The target was a DUF4276 family protein from Micromonosporaceae.

Target sequence: MAEGSRKPGERIVILGEDDNDRKTLKVLIAALRPDLPAGSLRDLREPITLVKGVPPERLPTKATKVSAVLRAYNRREPIRCVFMHEDADDFDPAHVPLIEKIEKTYRSLPWPVHAVVPAWEMETWWFLFPTAVASLHRSWRAPDQYLGKDVGRVRDAKERLRQCVRPAGNRSTAFRSYAESDSVHIAKKVVELGLLTPPWAARSASWLAFLEKVEAA

Starting minibinder: GKMTRREKRRFVRKLYRFSRKWLRFFIRVSADPAIRRAFRRILRQFRDSKRSFRRAARQLKRLAPKIKDPDLRFIALYLVGFLRKMARNAS

Computed backbone of the complex, before any changes:
Amino acid sequence: MAEGSRKPGERIVILGEDDNDRKTLKVLIAALRPDLPAGSLRDLREPITLVKGVPPERLPTKATKVSAVLRAYNRREPIRCVFMHEDADDFDPAHVPLIEKIEKTYRSLPWPVHAVVPAWEMETWWFLFPTAVASLHRSWRAPDQYLGKDVGRVRDAKERLRQCVRPAGNRSTAFRSYAESDSVHIAKKVVELGLLTPPWAARSASWLAFLEKVEAA
Amino acid sequence: GKMTRREKRRFVRKLYRFSRKWLRFFIRVSADPAIRRAFRRILRQFRDSKRSFRRAARQLKRLAPKIKDPDLRFIALYLVGFLRKMARNAS
């Protein structure tokens, strides 16, 4: 391309503070977009906080720092778009203003930014897939307490999921408690079992918002 | 300051692991082999200790002016401050 033609980037970069969440999103997005070339999805291993807990007057400084990281990355591996993850730590529809805040804060980036914000935390979404959760360990009960319900209304989703998978009367010596590192493996089971397409076992507005971002990517 | 001693130790250990990941980032994205080698040296000597955090901060501050990429130089200077904070909080 001798005449200065500019080639679009190929990397879809995933940012967030937590390694488990970034890896989980990579699994889900790859499966929802099988049309994407192998190797295009990159979870940036460096944990990055975005807007939560940042006073408004410091948001521009925070955006400057994150932008510099992405520009440095882009010079080695050109970026197509960026997924930015933070937990809502609150009931739906609290994900909506947080998505808007993230995307507004980073609107000056030269690539599309897609904010991903689960209600409370990523574990909210596992209530959509009780059979995948149950398939991970023989000791786990399916978390099917919320069939047909709005799981964006479930308080403290991680702790609630931990409780729901515990068998009644089970002694802790035989039971494996849910850990954040299980999230990636649950996502793999969801994909393996073909559960990404509707119908889902429950309702989640933040899940639907995520699907829209993945489609637009 | 409202963290217990145990909470502070866990926090510093988390920041140590975080900083190692950022040092590896510089190795991965730097185009200049001399800069990559300098970051490898810093990473090899990097330990979870107050003295090591101070040493790394000094090495990185001396290195930063030699980084031609302005975005990487900016991030490196930010990391200097971060390492100094870690040193203040380490036992």
């Amino acid at each position: 391309m001798a005449e200065g033609s500019r080639k679009p980037g190929e990397r879809i970069v995933i940012l967030g503070e937590d390694d488990n969440d970034r890896k989980t999103l990579k699994v889900l997005i790859a499966a929802l977009r099988p049309d994407l070339p192998a190797g295009s999805l990159r979870d940036l291993r460096e944990p990055i906080t975005l807007v939560k807990g940042v006073p408004p007057e410091r948001l521009p400084t925070k955006a400057t720092k994150v932008s510099a990281v992405l520009r440095a990355y882009n010079r080695r591996e050109p970026i197509r778009c960026v997924f930015m993850h933070e937990d809502a730590d609150d009931f739906d529809p609290a994900h909506v203003p947080l998505i808007e805040k993230i995307e507004k804060t980073y609107r000056s980036l030269p690539w599309p930014v897609h904010a991903v914000v689960p209600a409370w935390e990523m574990e909210t979404w596992w209530f959509l897939f009780p059979t995948a959760v149950a398939s991970l360990h023989r000791s786990w009960r399916a978390p099917d307490q919320y069939l047909g319900k709005d799981v964006g209304r479930v308080r403290d989703a991680k702790e609630r999921l931990r409780q729901c998978v515990r068998p009644a009367g089970n002694r802790s010596t035989a039971f494996r408690s849910y850990a954040e590192s299980d999230s990636v493996h649950i996502a793999k089971k969801v994909v393996e079992l073909g559960l990404l397409t509707p119908p889902w076992a429950a309702r989640s507005a933040s899940w639907l918002a995520f699907l829209e971002k993945v489609e637009a990517a | 300051g409202k963290m217990t001693r145990r909470e502070k130790r866990r926090f510093v250990r988390k920041l140590y692991r975080f900083s190692r990941k950022w040092l590896r980032f510089f190795i991965r994205v730097s185009a200049d082999p001399a800069i990559r080698r300098a970051f490898r040296r810093i990473l090899r000597q990097f330990r979870d200790s107050k003295r090591s955090f101070r040493r790394a901060a000094r090495q990185l501050k001396r290195l930063a002016p030699k980084i031609k990429d302005p975005d990487l130089r900016f991030i490196a200077l930010y990391l200097v401050g971060f390492l100094r904070k870690m040193a203040r909080n380490a036992s």

All structures, and all verdicts on whether a substitution helped, hurt or left binding alone, were computed rather than measured.

The first mutant had histidine in place of Asp69, a binder loop residue that formed a salt bridge with the target's Arg75. It was predicted to bind far worse than the starting design. No reliable pose emerged, probably because a mostly neutral histidine could not replace the charge pair.

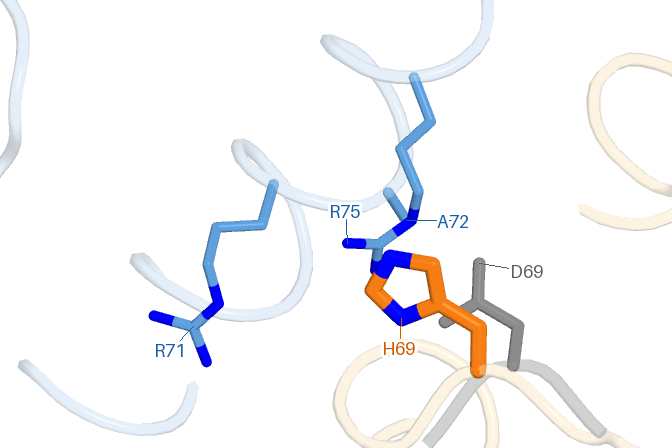
Histidine (orange) in place of Asp69 (gray), overlaid on the earlier pose, with target residues Arg71, Ala72 and Arg75 in blue. The close-ups each come from a single predicted structure, whose polar contacts are dashed; the discussion ignores those that don't recur across predictions.

Glutamate went in place of Asp71, which lay in the binder's fourth helix, touching target Ala68 and forming salt bridges with target Arg71 and Arg75. Predicted binding was much worse, and the binder could not be placed with confidence. Since the charge was kept, side-chain length seemed to matter.

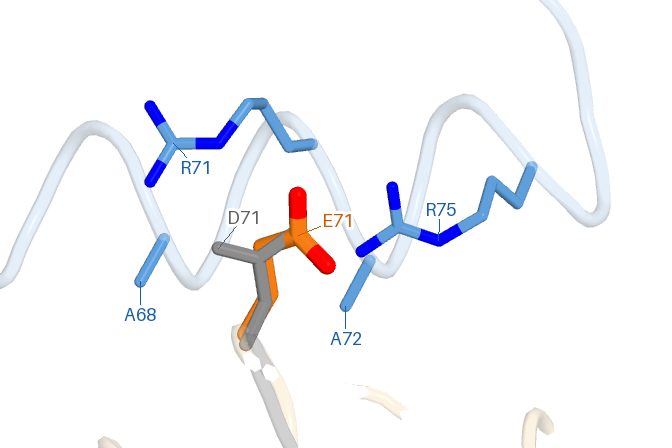
Glutamate in place of Asp71, overlaid on the earlier pose beside target Ala68, Arg71 and Arg75.

Another mutant put valine in place of Asp71, the partner of those two target arginines. It was predicted to bind far worse than the start. The complex was uncertain, plausibly because a nonpolar side chain offered the arginines no countercharge.

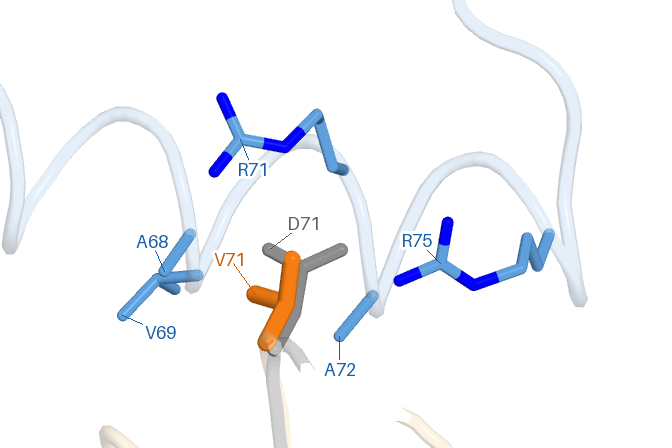
Valine in place of Asp71, overlaid on the earlier pose near target Ala68, Arg71 and Arg75.

Further along the fourth helix came aspartate in place of Tyr78, which had rested against target Lys65. This mutant was predicted to bind far better and became the running best. Aspartate kept the contact and added a salt bridge to the lysine, the likely source of the gain.

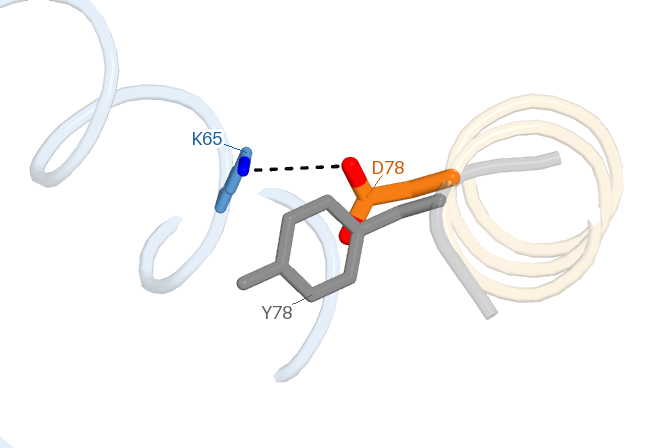
Aspartate in place of Tyr78, with target Lys65.

With Asp78 retained, the first helix received leucine in place of Phe18 and tyrosine in place of Phe25. Phe18 had touched target Pro47, and Phe25 target Glu46 and Val69. The pair was predicted to bind worse than the running best. Both new residues kept those contacts, and tyrosine added a hydrogen bond to the Val69 backbone, so the contacts did not explain the decline.

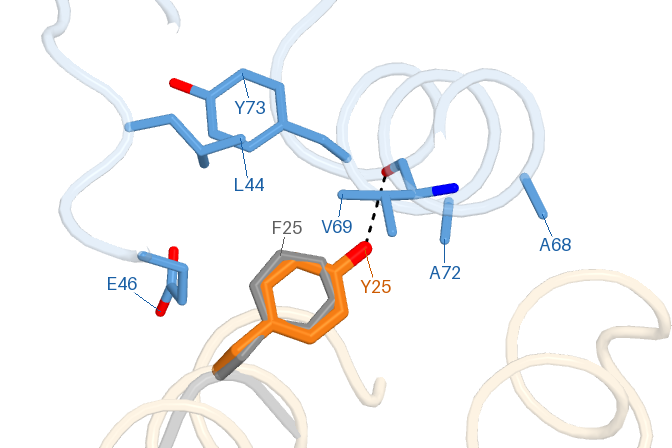
Tyrosine in place of Phe25, with target Glu46, Val69 and Tyr73.

Lysine in place of Phe25 was combined with phenylalanine in place of Arg36. The old ring lay against target Glu46 and Val69, while Arg36, in the second helix, sat near the similarly charged target Arg76. Binding was predicted to be far worse, with no dependable pose. A charge beside nonpolar Val69 may have been costly, though neither substitution was tested alone.

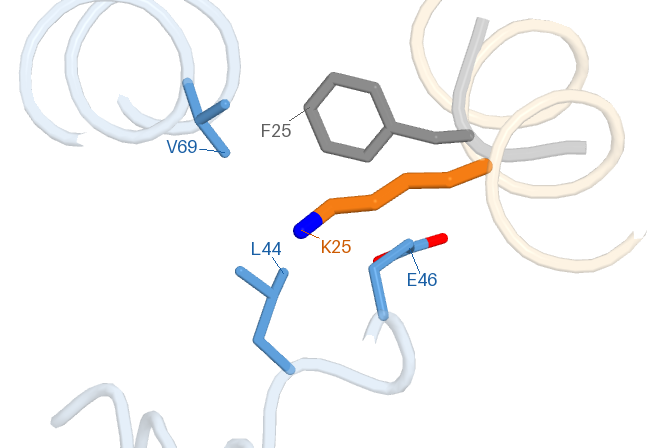
Lysine in place of Phe25, overlaid on the earlier pose by target Leu44, Glu46 and Val69.

The next mutant carried aspartate in place of Phe18, the neighbor of target Pro47. Predicted to bind better, it became the running best. Aspartate still touched the proline, while binder Lys14 gained a salt bridge to target Glu17 and binder Lys21 lost one to target Asp19. The benefit may have come indirectly, through this rearrangement of charge pairs.

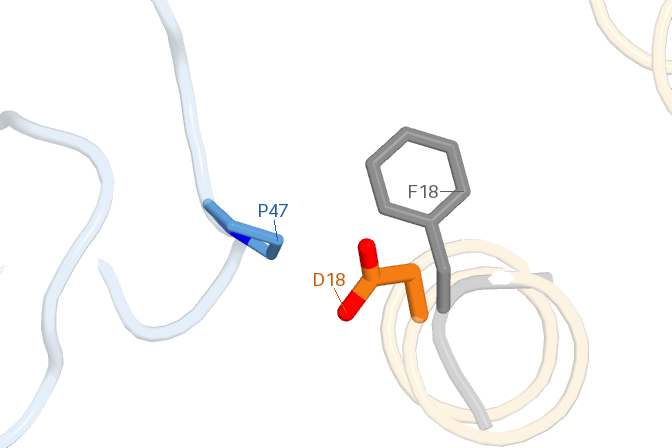
Aspartate in place of Phe18, with target Pro47.

On the design holding Asp18 and Asp78, tyrosine went in place of Asp71, which bridged target Arg71 and Arg75. The result was predicted to bind worse. Tyrosine lay against target Ala68 and both arginines but formed no salt bridges, and its broad ring perhaps made up only part of that loss.

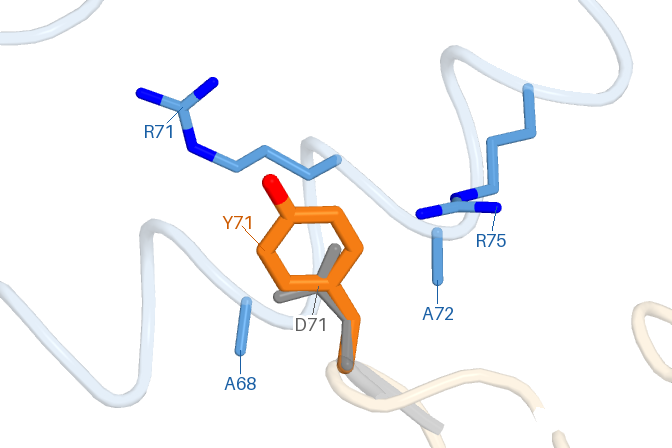
Tyrosine in place of Asp71, with target Ala68, Arg71 and Arg75.

Histidine in place of Lys14 came together with glutamine in place of Asp71. The lysine had paired with target Glu17, and the aspartate with target Arg71 and Arg75. This mutant was predicted to bind much worse than the running best and gave no trustworthy pose. Removing charge pairs at both sites was the probable cause, with each one's share unknown.

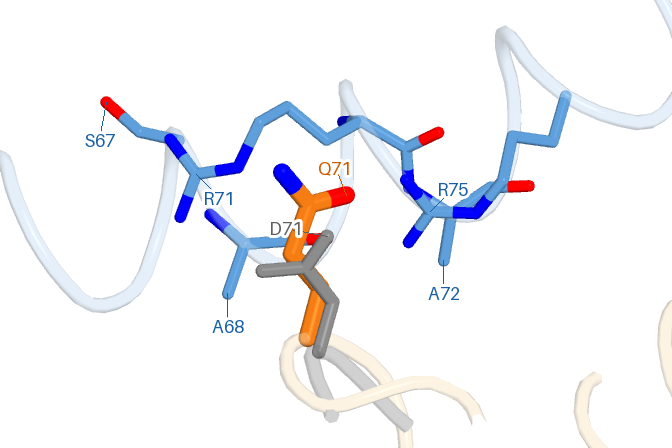
Glutamine in place of Asp71, overlaid on the earlier pose near target Ala68, Arg71 and Arg75.

Leucine was tried in place of Trp22, whose ring reached from the first helix to target Glu46, Ile48 and Val69. Predicted binding became far worse. Leucine made no lasting target contact, and binder Arg28 lost its salt bridge to Glu46. The smaller side chain apparently could not span this patch.

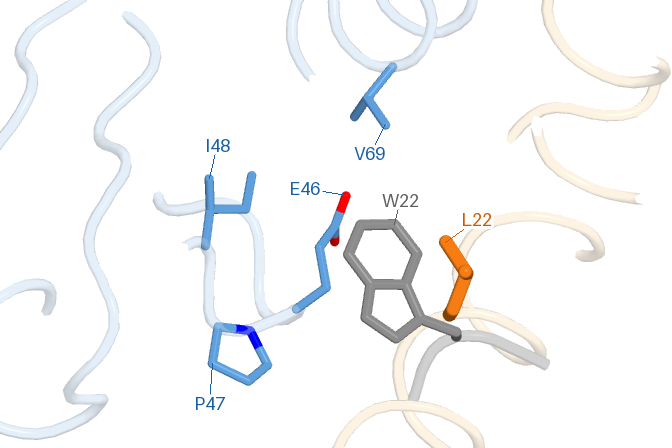
Leucine in place of Trp22, with target Glu46, Pro47, Ile48 and Val69.

Tyrosine in place of Phe25 returned on its own, at the contact with target Glu46 and Val69. It was predicted to bind about as well as the running best and was not carried forward. The hydrogen bond to the Val69 backbone reappeared, perhaps only repaying the cost of taking the hydroxyl out of water. This pointed to Leu18 as the liability in the earlier pair, although the background had since changed.

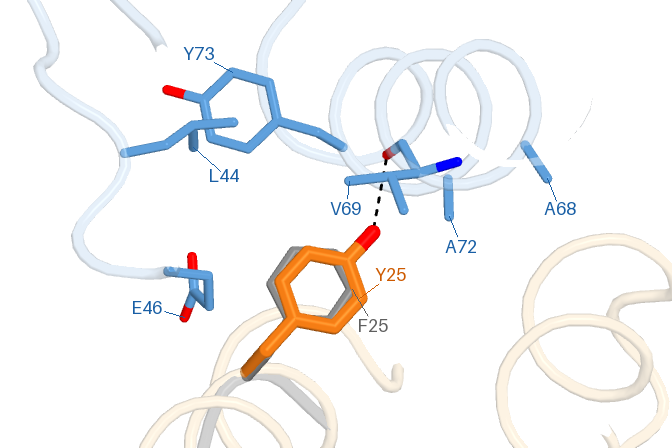
Tyrosine in place of Phe25, among target Glu46, Val69, Ala72 and Tyr73.

A double mutant had tryptophan in place of Asp18 and asparagine in place of Lys21. Both old residues touched target Pro47, and the lysine also sat near the positive target Arg22. It was predicted to bind far worse. Tryptophan met target Glu17 and Pro47, whereas asparagine only grazed target Arg45, Glu46 and Pro47. Either the added bulk or the loss of lysine's packing could have been responsible.

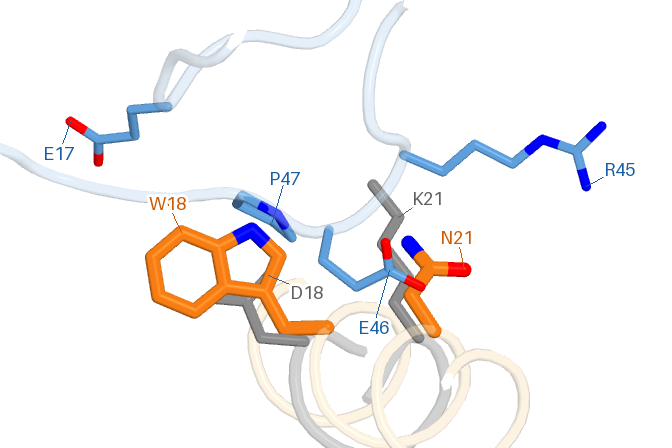
Tryptophan in place of Asp18 and asparagine in place of Lys21, with target Glu17, Arg45, Glu46 and Pro47.

Glycine in place of Leu15 was paired with lysine in place of Arg36. Neither old residue had a stable target contact in the running best. The mutant was predicted to bind better, and both substitutions were kept. The new residues made no stable contact either, but binder Trp22 now also reached target Pro47 and Lys65, and binder Phe25 reached target Tyr73, while binder Leu72 loosened from target Ala72. A small shift in how the helices sat might explain the gain, which could not be assigned to either substitution.

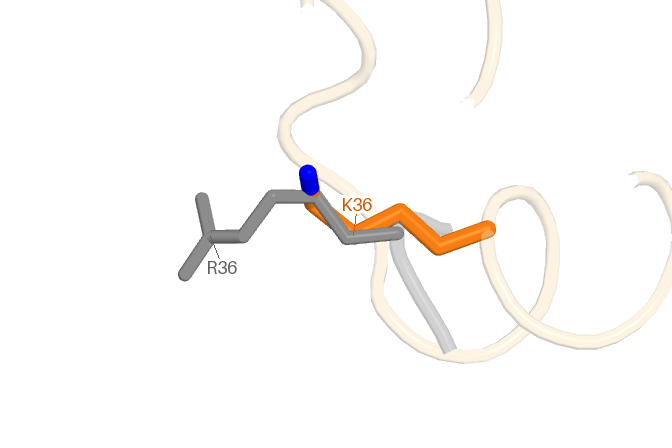
Lysine in place of Arg36, with no target residue near enough to be drawn.

Next came arginine in place of Met3, a loop residue with no persistent target contact, and leucine in place of Trp22, which now touched target Glu46, Pro47, Ile48, Lys65 and Val69. The prediction was for far worse binding. Arg3 stayed unengaged, Leu22 merely brushed Glu46, and binder Arg28 again lost its salt bridge. Given its earlier effect alone, the leucine was probably sufficient to explain this.

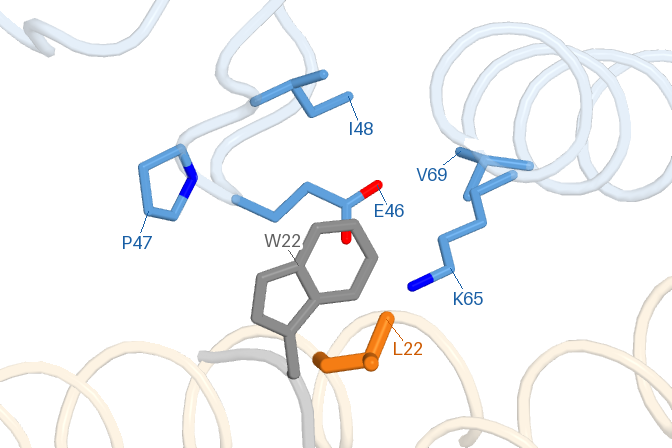
Leucine in place of Trp22, with target Glu46, Pro47, Ile48, Lys65 and Val69.

In the fourth helix, tyrosine went in place of Leu72, which only skimmed target Ala72. This mutant was predicted to bind worse. Tyrosine pressed against Ala72 and hydrogen-bonded to target Arg75, but binder Val29 lost its contact with target Arg76, suggesting that the larger ring disturbed the fit nearby.

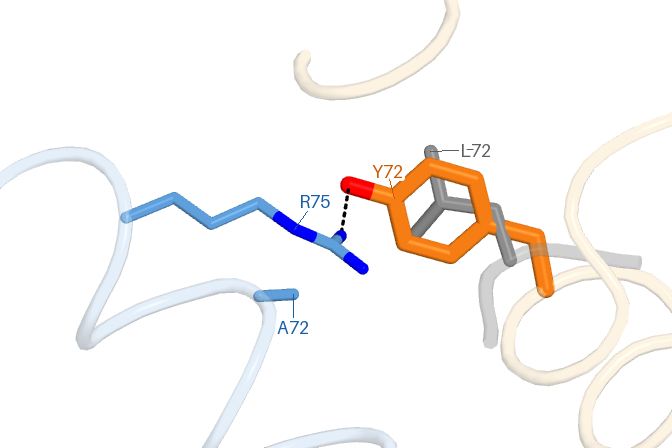
Tyrosine in place of Leu72, with target Ala72 and Arg75.

Glutamate was put in place of Trp22, the ring covering target Glu46, Pro47, Ile48, Lys65 and Val69. Against the running best, it was predicted to bind far worse. Glutamate formed a salt bridge with Lys65 but lay against the negative Glu46, which lost its pairing with binder Arg28. The new charge pair seemingly could not replace the ring's broad packing.

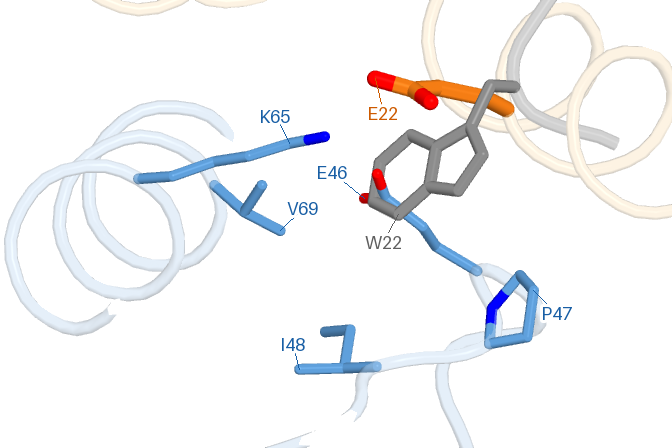
Glutamate in place of Trp22, with target Glu46, Pro47, Ile48, Lys65 and Val69.

The best design overall had glycine in place of Leu15, aspartate in place of both Phe18 and Tyr78, and lysine in place of Arg36. It was predicted to bind far better than the start, with a confidently modelled interface.

Final sequence: GKMTRREKRRFVRKGYRDSRKWLRFFIRVSADPAIKRAFRRILRQFRDSKRSFRRAARQLKRLAPKIKDPDLRFIALDLVGFLRKMARNAS

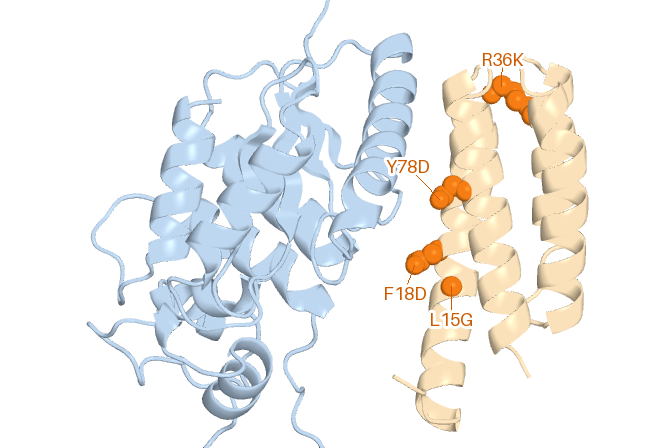
The whole final complex, with the target in pale blue, the binder in pale orange and the side chains that differ from the start as orange spheres.

The predictions favored aspartates at binder positions 69, 71 and 78, facing the positive Arg75, Arg71 and Lys65 of the target's helix. At binder position 71, even glutamate was no substitute. They also favored aromatic rings on the binder's first helix: tryptophan at 22 across target Glu46, Ile48 and Val69, and phenylalanine or tyrosine at 25. Aspartate was preferred to phenylalanine at 18, and binder Lys14 and Arg28 supplied salt bridges to target Glu17 and Glu46. The changes to avoid were removing the charge at binder positions 69 or 71, putting a smaller or acidic side chain at 22, placing tyrosine at 72 and, less certainly, introducing lysine at 25.